Designing a nanobody against a transthyretin-like protein

The target is a transthyretin-like family protein from Panagrellus redivivus.

Target sequence: MWHQTMFLVLTLIFGTASGTNHLMFSRMQASIVCNEIGVDAKVEILAAGNNEADHDHLAVVWVKRGAFDGVIMRKDHPIFFLRVHYQCGNCPARRDLPFVYDNDQHWEWISAVNNPVNLGWIDMGKC

Starting nanobody, numbered sequentially along its chain: DVQLQASGGGSVQAGGSLRLSCVASQNISSFNLMGWYRQVPGSQRERVALIKDGSTTYAGSVEGRFTISRDNAKNSIYLQMNNLKPEDSAVYYCRAFNYFDYWGQGTQVTVSS

The predicted pose of the binder on its target:
Amino acid sequence: MWHQTMFLVLTLIFGTASGTNHLMFSRMQASIVCNEIGVDAKVEILAAGNNEADHDHLAVVWVKRGAFDGVIMRKDHPIFFLRVHYQCGNCPARRDLPFVYDNDQHWEWISAVNNPVNLGWIDMGKC
Amino acid sequence: DVQLQASGGGSVQAGGSLRLSCVASQNISSFNLMGWYRQVPGSQRERVALIKDGSTTYAGSVEGRFTISRDNAKNSIYLQMNNLKPEDSAVYYCRAFNYFDYWGQGTQVTVSS
Repeated sequence: MWHQTMFLVLTLIFGTASGTNHLMFSRMQASIVCNEIGVDAKVEILAAGNNEADHDHLAVVWVKRGAFDGVIMRKDHPIFFLRVHYQCGNCPARRDLPFVYDNDQHWEWISAVNNPVNLGWIDMGKC
Repeated sequence: DVQLQASGGGSVQAGGSLRLSCVASQNISSFNLMGWYRQVPGSQRERVALIKDGSTTYAGSVEGRFTISRDNAKNSIYLQMNNLKPEDSAVYYCRAFNYFDYWGQGTQVTVSS
């Protein structure tokens, strides 16, 4: 059965046409909740840039009942983060989750799948 | 906006030493991660040495030969490279991260046998 498993094929970026360039892979998991209840939320996947306008927006995922589980790939030692959009009570509707640094990433897809980065239980109602 | 200026590259014979410097345009104590990467033509950048959360890490190929350090008063990080080998020839880039991801322009290191 297919769950919220997302293959981010649309975010594949082939930056060079030559050489033996290798992609780095990261599997990220998070639970998005509002006061302990899983919610349907918009999640952006970004690679950090040198200012707010230069963040690379790799994909948008609409999660159901808060379940995010995705593999992302990019070359050149990216630093990834998720940006969650959901209005829960009086808390801000946008939250940037902890960074996934390049040293937590893998050169092979199967290694990333077997070693997920668990970003944890993110309650949008606790600010 | 943060600017990183890398310098100290040059040509040296195998077994020699070089010290790279990277000067930031603002206080480096605000960065969560700073480090050095290197790239040879036709390959992607390789991680060489990092300072992250007060800890240092090194690529296996340079451990014991290279030392990363920082000087907050000079807003600088350094890479002391000893016992250089031809395989160390590359453009060396400094990186700094504090929510935003900054890279320097690079400095060429050439090690001849």

Every structure and binding outcome here is computed rather than measured.

Problem: Does the variant with F to Y at position 97 hold on to the target more tightly?

Solution: Seemingly not; its predicted grip loosens greatly. In the binder's CDR3 loop, F97 rests against a largely hydrophobic target patch of A48, I79, F99 and Y101. Tyrosine adds only a hydroxyl, but no reliable pose emerges to show why it hurts here.

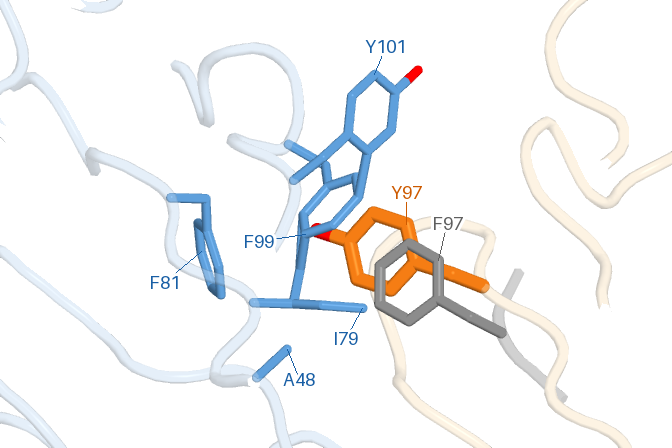
F to Y at position 97, with the old side chain gray, the new one orange, and target A48, I79, F99 and Y101 blue. Each close-up shows one of several predicted models, with close polar atoms joined by dashes; the text counts only contacts that most of the models share.

Problem: How does the variant with L to F at position 33, R to H at 95 and Y to Q at 99 compare with the running best?

Solution: Its predicted affinity falls far short. Binder L33 touches target Y101, binder R95 forms a salt bridge with target D102, and binder Y99 hydrogen-bonds to target E52, R83 and D96. The variant cannot be placed reliably, and no single substitution can be blamed.

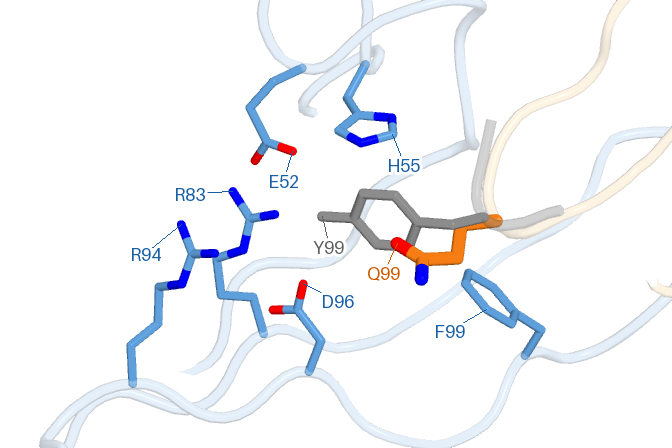
Y to Q at position 99, overlaid on the earlier pose near target E52, R83 and D96.

Problem: What happens when the binder carries L to R at position 33, Y to W at 99 and Y to F at 102?

Solution: Predicted binding deteriorates sharply. The substitutions put a charge where leucine meets target Y101, enlarge the ring beside target H55 and F99, and remove a hydroxyl from the ring on target N50. Without a trustworthy pose, the cause stays open.

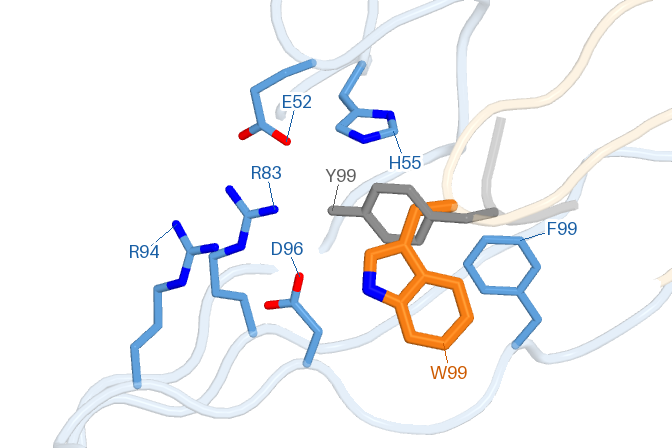
Y to W at position 99, near target E52, H55 and F99.

Problem: Does Y to Q at position 99 alone make this a better binder?

Solution: Yes, it is predicted to, and the variant becomes the running best. Glutamine gives up tyrosine's hydrogen bonds to target E52, R83 and D96 and only grazes target A48, H55 and F99, so the contacts do not explain the gain. The result suggests that the second trial's loss involves binder F33, H95 or both.

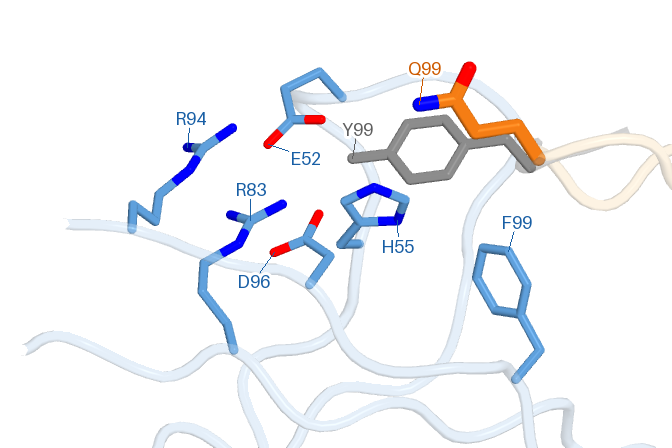
Y to Q at position 99, near target E52, H55, R83 and F99.

Problem: With L to F at position 50, F to S at 97 and F to P at 100, is the binder stronger or weaker than the running best?

Solution: Much weaker, by prediction, and its placement is uncertain. Binder L50 only brushes target D102, but binder F97 covers the hydrophobic patch and binder F100 lies against target N50, N51, E52 and H55. Removing both rings plausibly costs substantial packing.

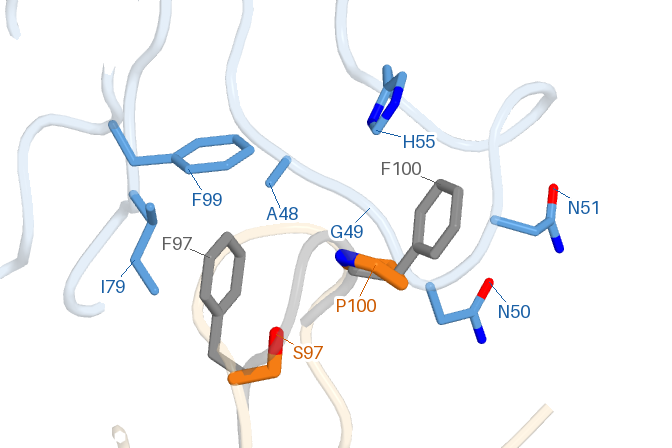
F to S at position 97 and F to P at 100, overlaid on the earlier pose near target N50, H55 and I79.

Problem: Is F to Y at position 97 an improvement now that the binder carries Q99?

Solution: No, it is a large predicted step backward. Phenylalanine still sits on the hydrophobic patch, while the tyrosine variant again has no dependable pose.

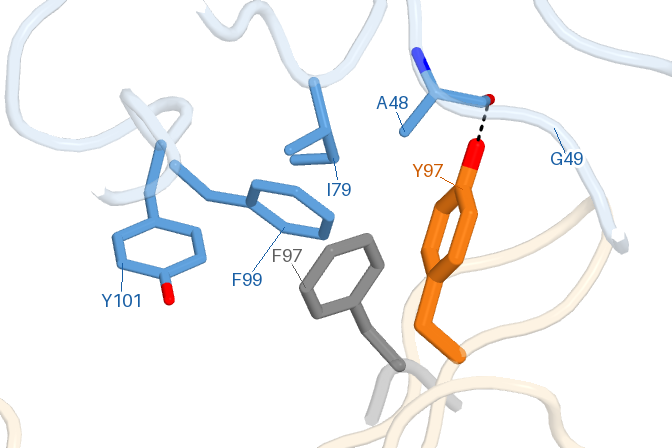
F to Y at position 97, near target A48, I79, F99 and Y101.

Problem: Does the variant with D to H at position 101 grip the target more tightly?

Solution: Seemingly not; its modelled grip is far looser. Binder D101 touches target A48 and makes a backbone-to-backbone hydrogen bond with target G49. Histidine keeps that bond and adds one to the backbone of target A48, while binder R47 gains one to the backbone of target D102. These gains leave the loss unexplained.

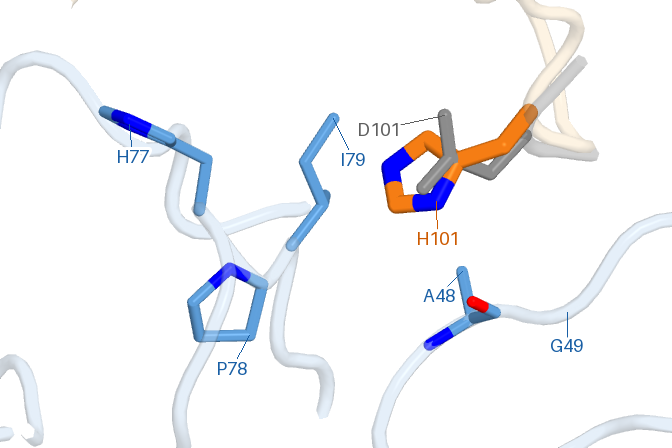
D to H at position 101, near target A48, G49 and H77.

Problem: How does the variant with N to G at position 32, K to Y at 52 and Q to F at 99 compare in affinity?

Solution: It is predicted to fall well below the running best. Binder N32 and Q99 make only glancing contacts, while K52, in CDR2, leans on target Y101. No credible pose shows whether the flexible glycine or either new ring is responsible.

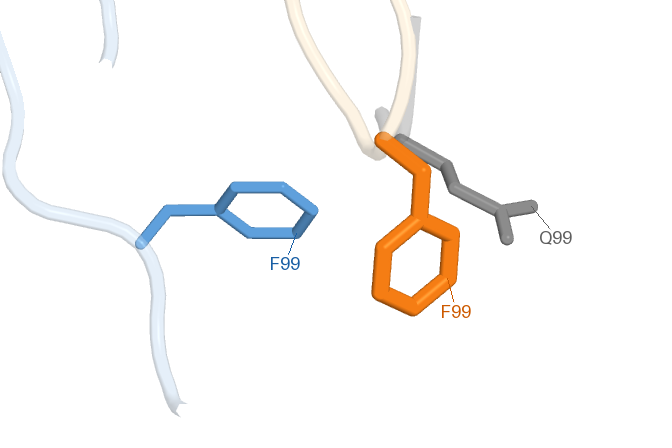
Q to F at position 99, overlaid on the earlier pose near target F99.

Problem: What happens to binding with N to M at position 32, L to F at 33 and F to Y at 97?

Solution: It is expected to deteriorate greatly. All three original residues lie by target Y101, and each replacement is larger. Crowding is possible, but the variant's pose is too uncertain to confirm it.

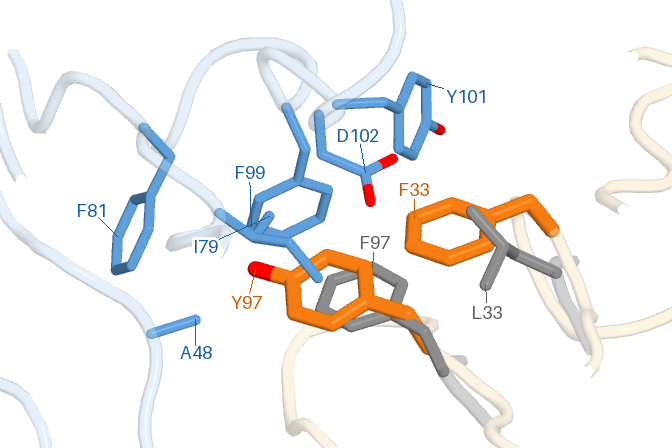
F to Y at position 97 and L to F at 33, near target I79, F99 and Y101.

Problem: Does D to L at position 101 make a better binder?

Solution: No, predicted binding is about the same, so the binder keeps D101. Leucine preserves the packing on target A48 and the backbone bond to target G49, suggesting that the charge is dispensable here. Elsewhere, binder R95 loses contact with target I79, and binder F97 with target A48.

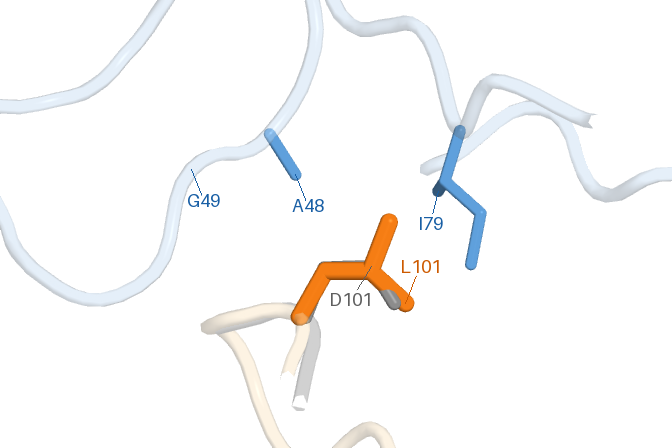
D to L at position 101, near target A48, G49 and I79.

Problem: Is the variant with N to E at position 32, F to Y at 97 and Y to F at 102 a stronger binder or a weaker one?

Solution: A stronger one, by prediction, and all three substitutions carry forward. Where binder N32 grazes target Y101, E32 packs against target F99, as binder L33 now does too. Binder Y97 keeps the hydrophobic patch except for target Y101, and binder F102 stays on target N50. Binder R95 loses its salt bridge to target D102, while binder R47 gains packing there and a hydrogen bond to target N103. Tyrosine's effect apparently depends on its companions, though this trial cannot divide the credit.

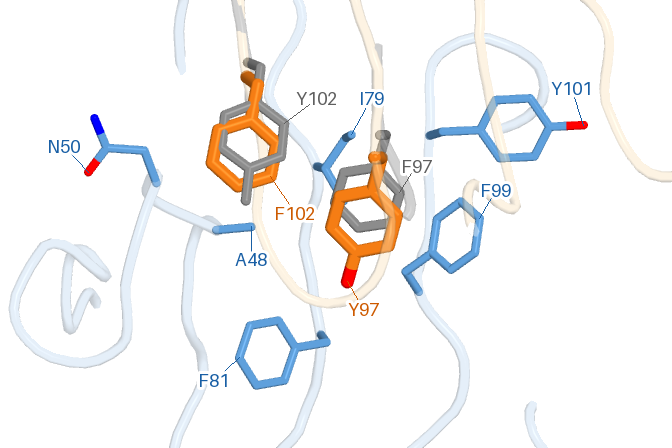
F to Y at position 97 and Y to F at 102, near target A48, N50, I79 and F99.

Problem: Is D to S at position 101 an improvement over the running best?

Solution: No, it is a large computed step backward, with no reliable pose. Serine could in principle keep the backbone bond to target G49, so the side chain seems to matter too, perhaps through its fit against target A48.

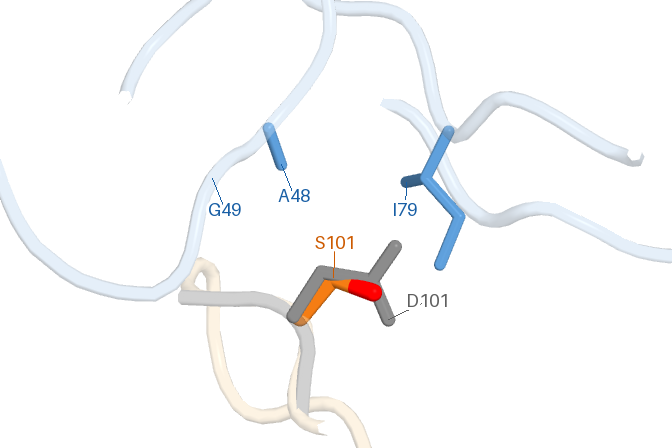
D to S at position 101, near target A48, G49 and I79.

Problem: Does the variant with F to Y at position 100 hold on more tightly?

Solution: Seemingly yes; its predicted grip tightens, making it the running best. The ring keeps its contacts with target N50, N51, E52 and H55, and a hydrogen bond to target E52 appears. Tyrosine likely suits this polar surface by offering a hydroxyl without sacrificing packing.

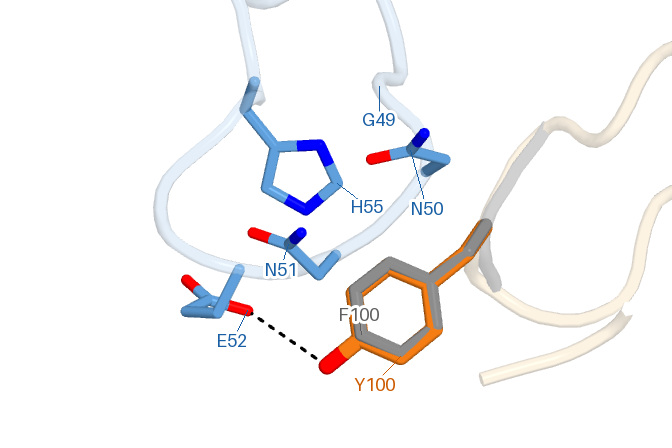
F to Y at position 100, near target N50, N51, E52 and H55.

Problem: How does the variant with E to G at position 32, Y to F at 97 and Y to F at 100 compare with the running best?

Solution: It falls far short in predicted affinity. Binder G32 has no steady contact, and neither it nor binder L33 now packs on target F99. Binder F97 regains target Y101, but binder F100 lacks the hydrogen bond to target E52. Several losses may be adding up.

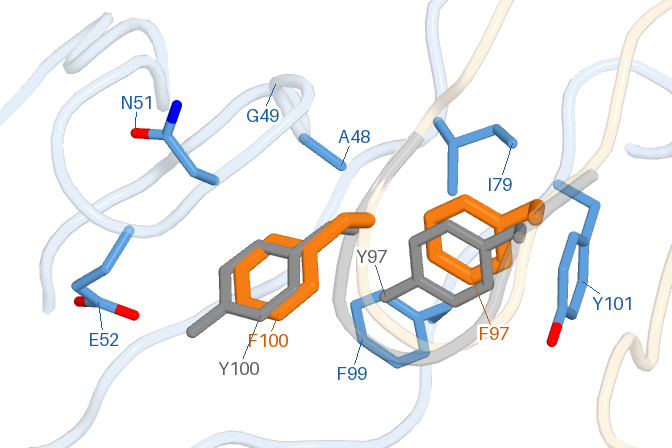
Y to F at positions 97 and 100, near target E52, I79, F99 and Y101.

Problem: What happens when the binder carries L to F at position 50, K to G at 52 and D to Y at 101?

Solution: Modelled binding deteriorates severely. In the running best, L50 meets target Y101 and D102, K52 meets target F99 and Y101, and D101 meets target A48. Glycine removes a packing side chain and the rings may fit poorly, but no dependable pose settles this.

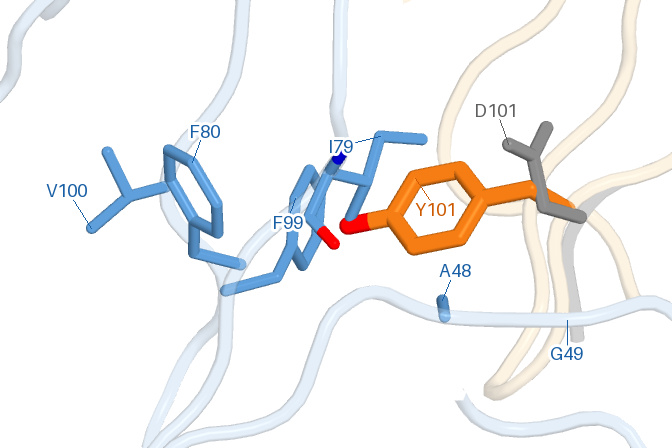
D to Y at position 101, overlaid on the earlier pose near target A48, G49 and I79.

Problem: Do R to G at position 95, Y to R at 97 and Y to V at 100 make a better binder?

Solution: No, a far worse one by prediction, with uncertain placement. The binder loses the arginine that bonds to the backbone of target H77, along with two well-packed rings. A charge at position 97 may also suit the hydrophobic patch poorly.

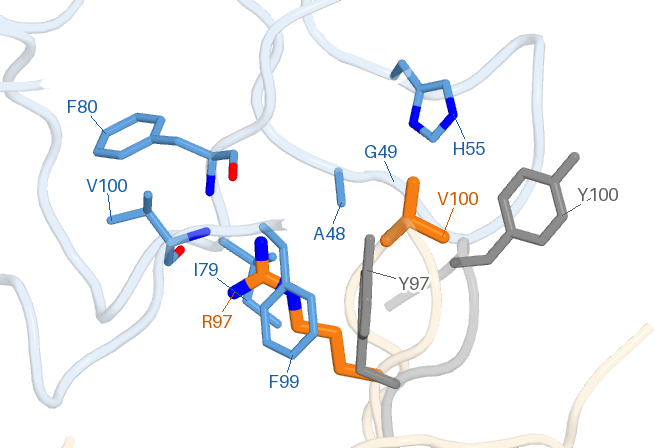
Y to R at position 97 and Y to V at 100, overlaid on the earlier pose near target H55, I79 and F99.

Problem: With E to W at position 32, K to N at 52 and Y to R at 100, is the binder stronger or weaker?

Solution: It is expected to be much weaker. Binder E32 and K52 both touch target F99, and binder Y100 bonds to target E52. Arginine might seem a natural partner for that glutamate, but the variant yields no convincing pose in which to check.

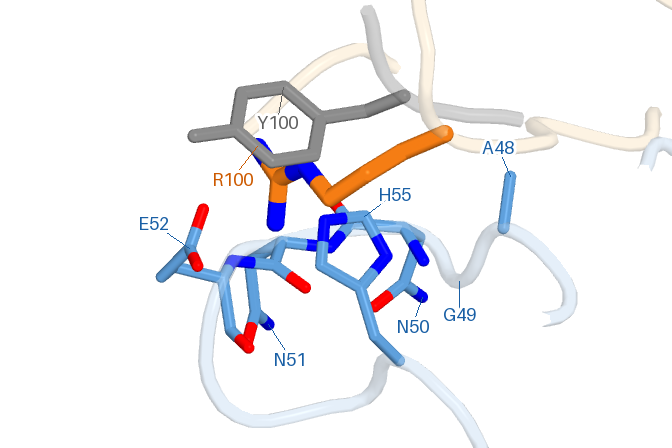
Y to R at position 100, overlaid on the earlier pose near target N50, E52 and H55.

Problem: Is Y to F at position 97 alone an improvement over the running best?

Solution: No, it is a predicted step backward. Phenylalanine regains target Y101, binder E32 hydrogen-bonds to that residue, and binder R47 forms a salt bridge with target D102. However, binder E32 and L33 lose their packing on target F99, and binder Y37 on target D102. In this setting tyrosine helps, perhaps by supporting its neighbours' packing.

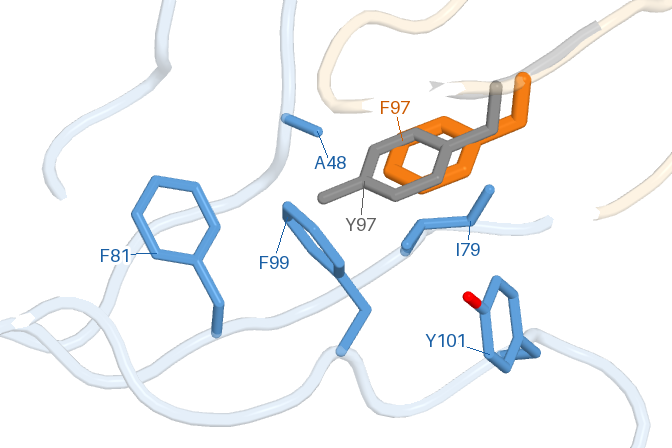
Y to F at position 97, near target A48, I79, F99 and Y101.

The overall best design carries N to E at position 32, F to Y at 97, Y to Q at 99, F to Y at 100 and Y to F at 102. Its interface is modelled with confidence, and it is predicted to bind far better than the starting nanobody.

Final sequence: DVQLQASGGGSVQAGGSLRLSCVASQNISSFELMGWYRQVPGSQRERVALIKDGSTTYAGSVEGRFTISRDNAKNSIYLQMNNLKPEDSAVYYCRAYNQYDFWGQGTQVTVSS

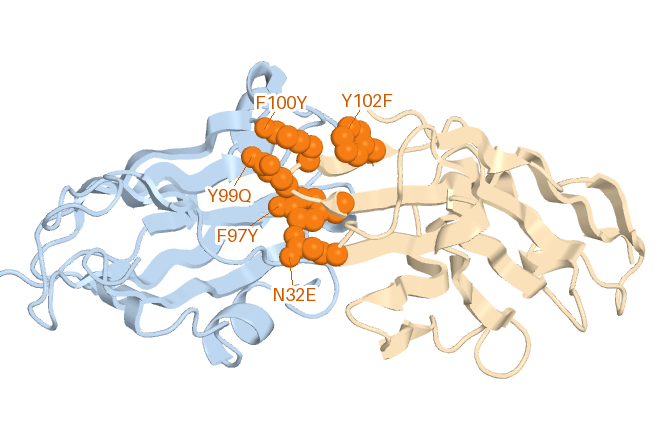
The final complex, with the target pale blue, the binder pale orange and the substituted side chains as orange spheres.

The predictions favor aromatic binder residues at 97, against target A48, I79 and F99, and at 100, where tyrosine bonds to target E52. Tyrosine wins at 97 only in designs that also carry E32 and F102. Glutamine is preferred to tyrosine at binder position 99. Position 101 bonds through its backbone to target G49 and accepts aspartate or the similarly sized leucine.

Around these, the favored design packs E32, L33, L50 and K52 against the target's F99 to D102 stretch. It retains R95 against target H77 and I79, and untested framework contacts: Y37 and R47 with target D102, Q44 with target H22 and W107, and R45 in a salt bridge with target D76. The predictions argue against histidine or serine at binder position 101 and, from combined substitutions only, against replacing L33, L50, K52 or R95 or removing the rings at 97 and 100.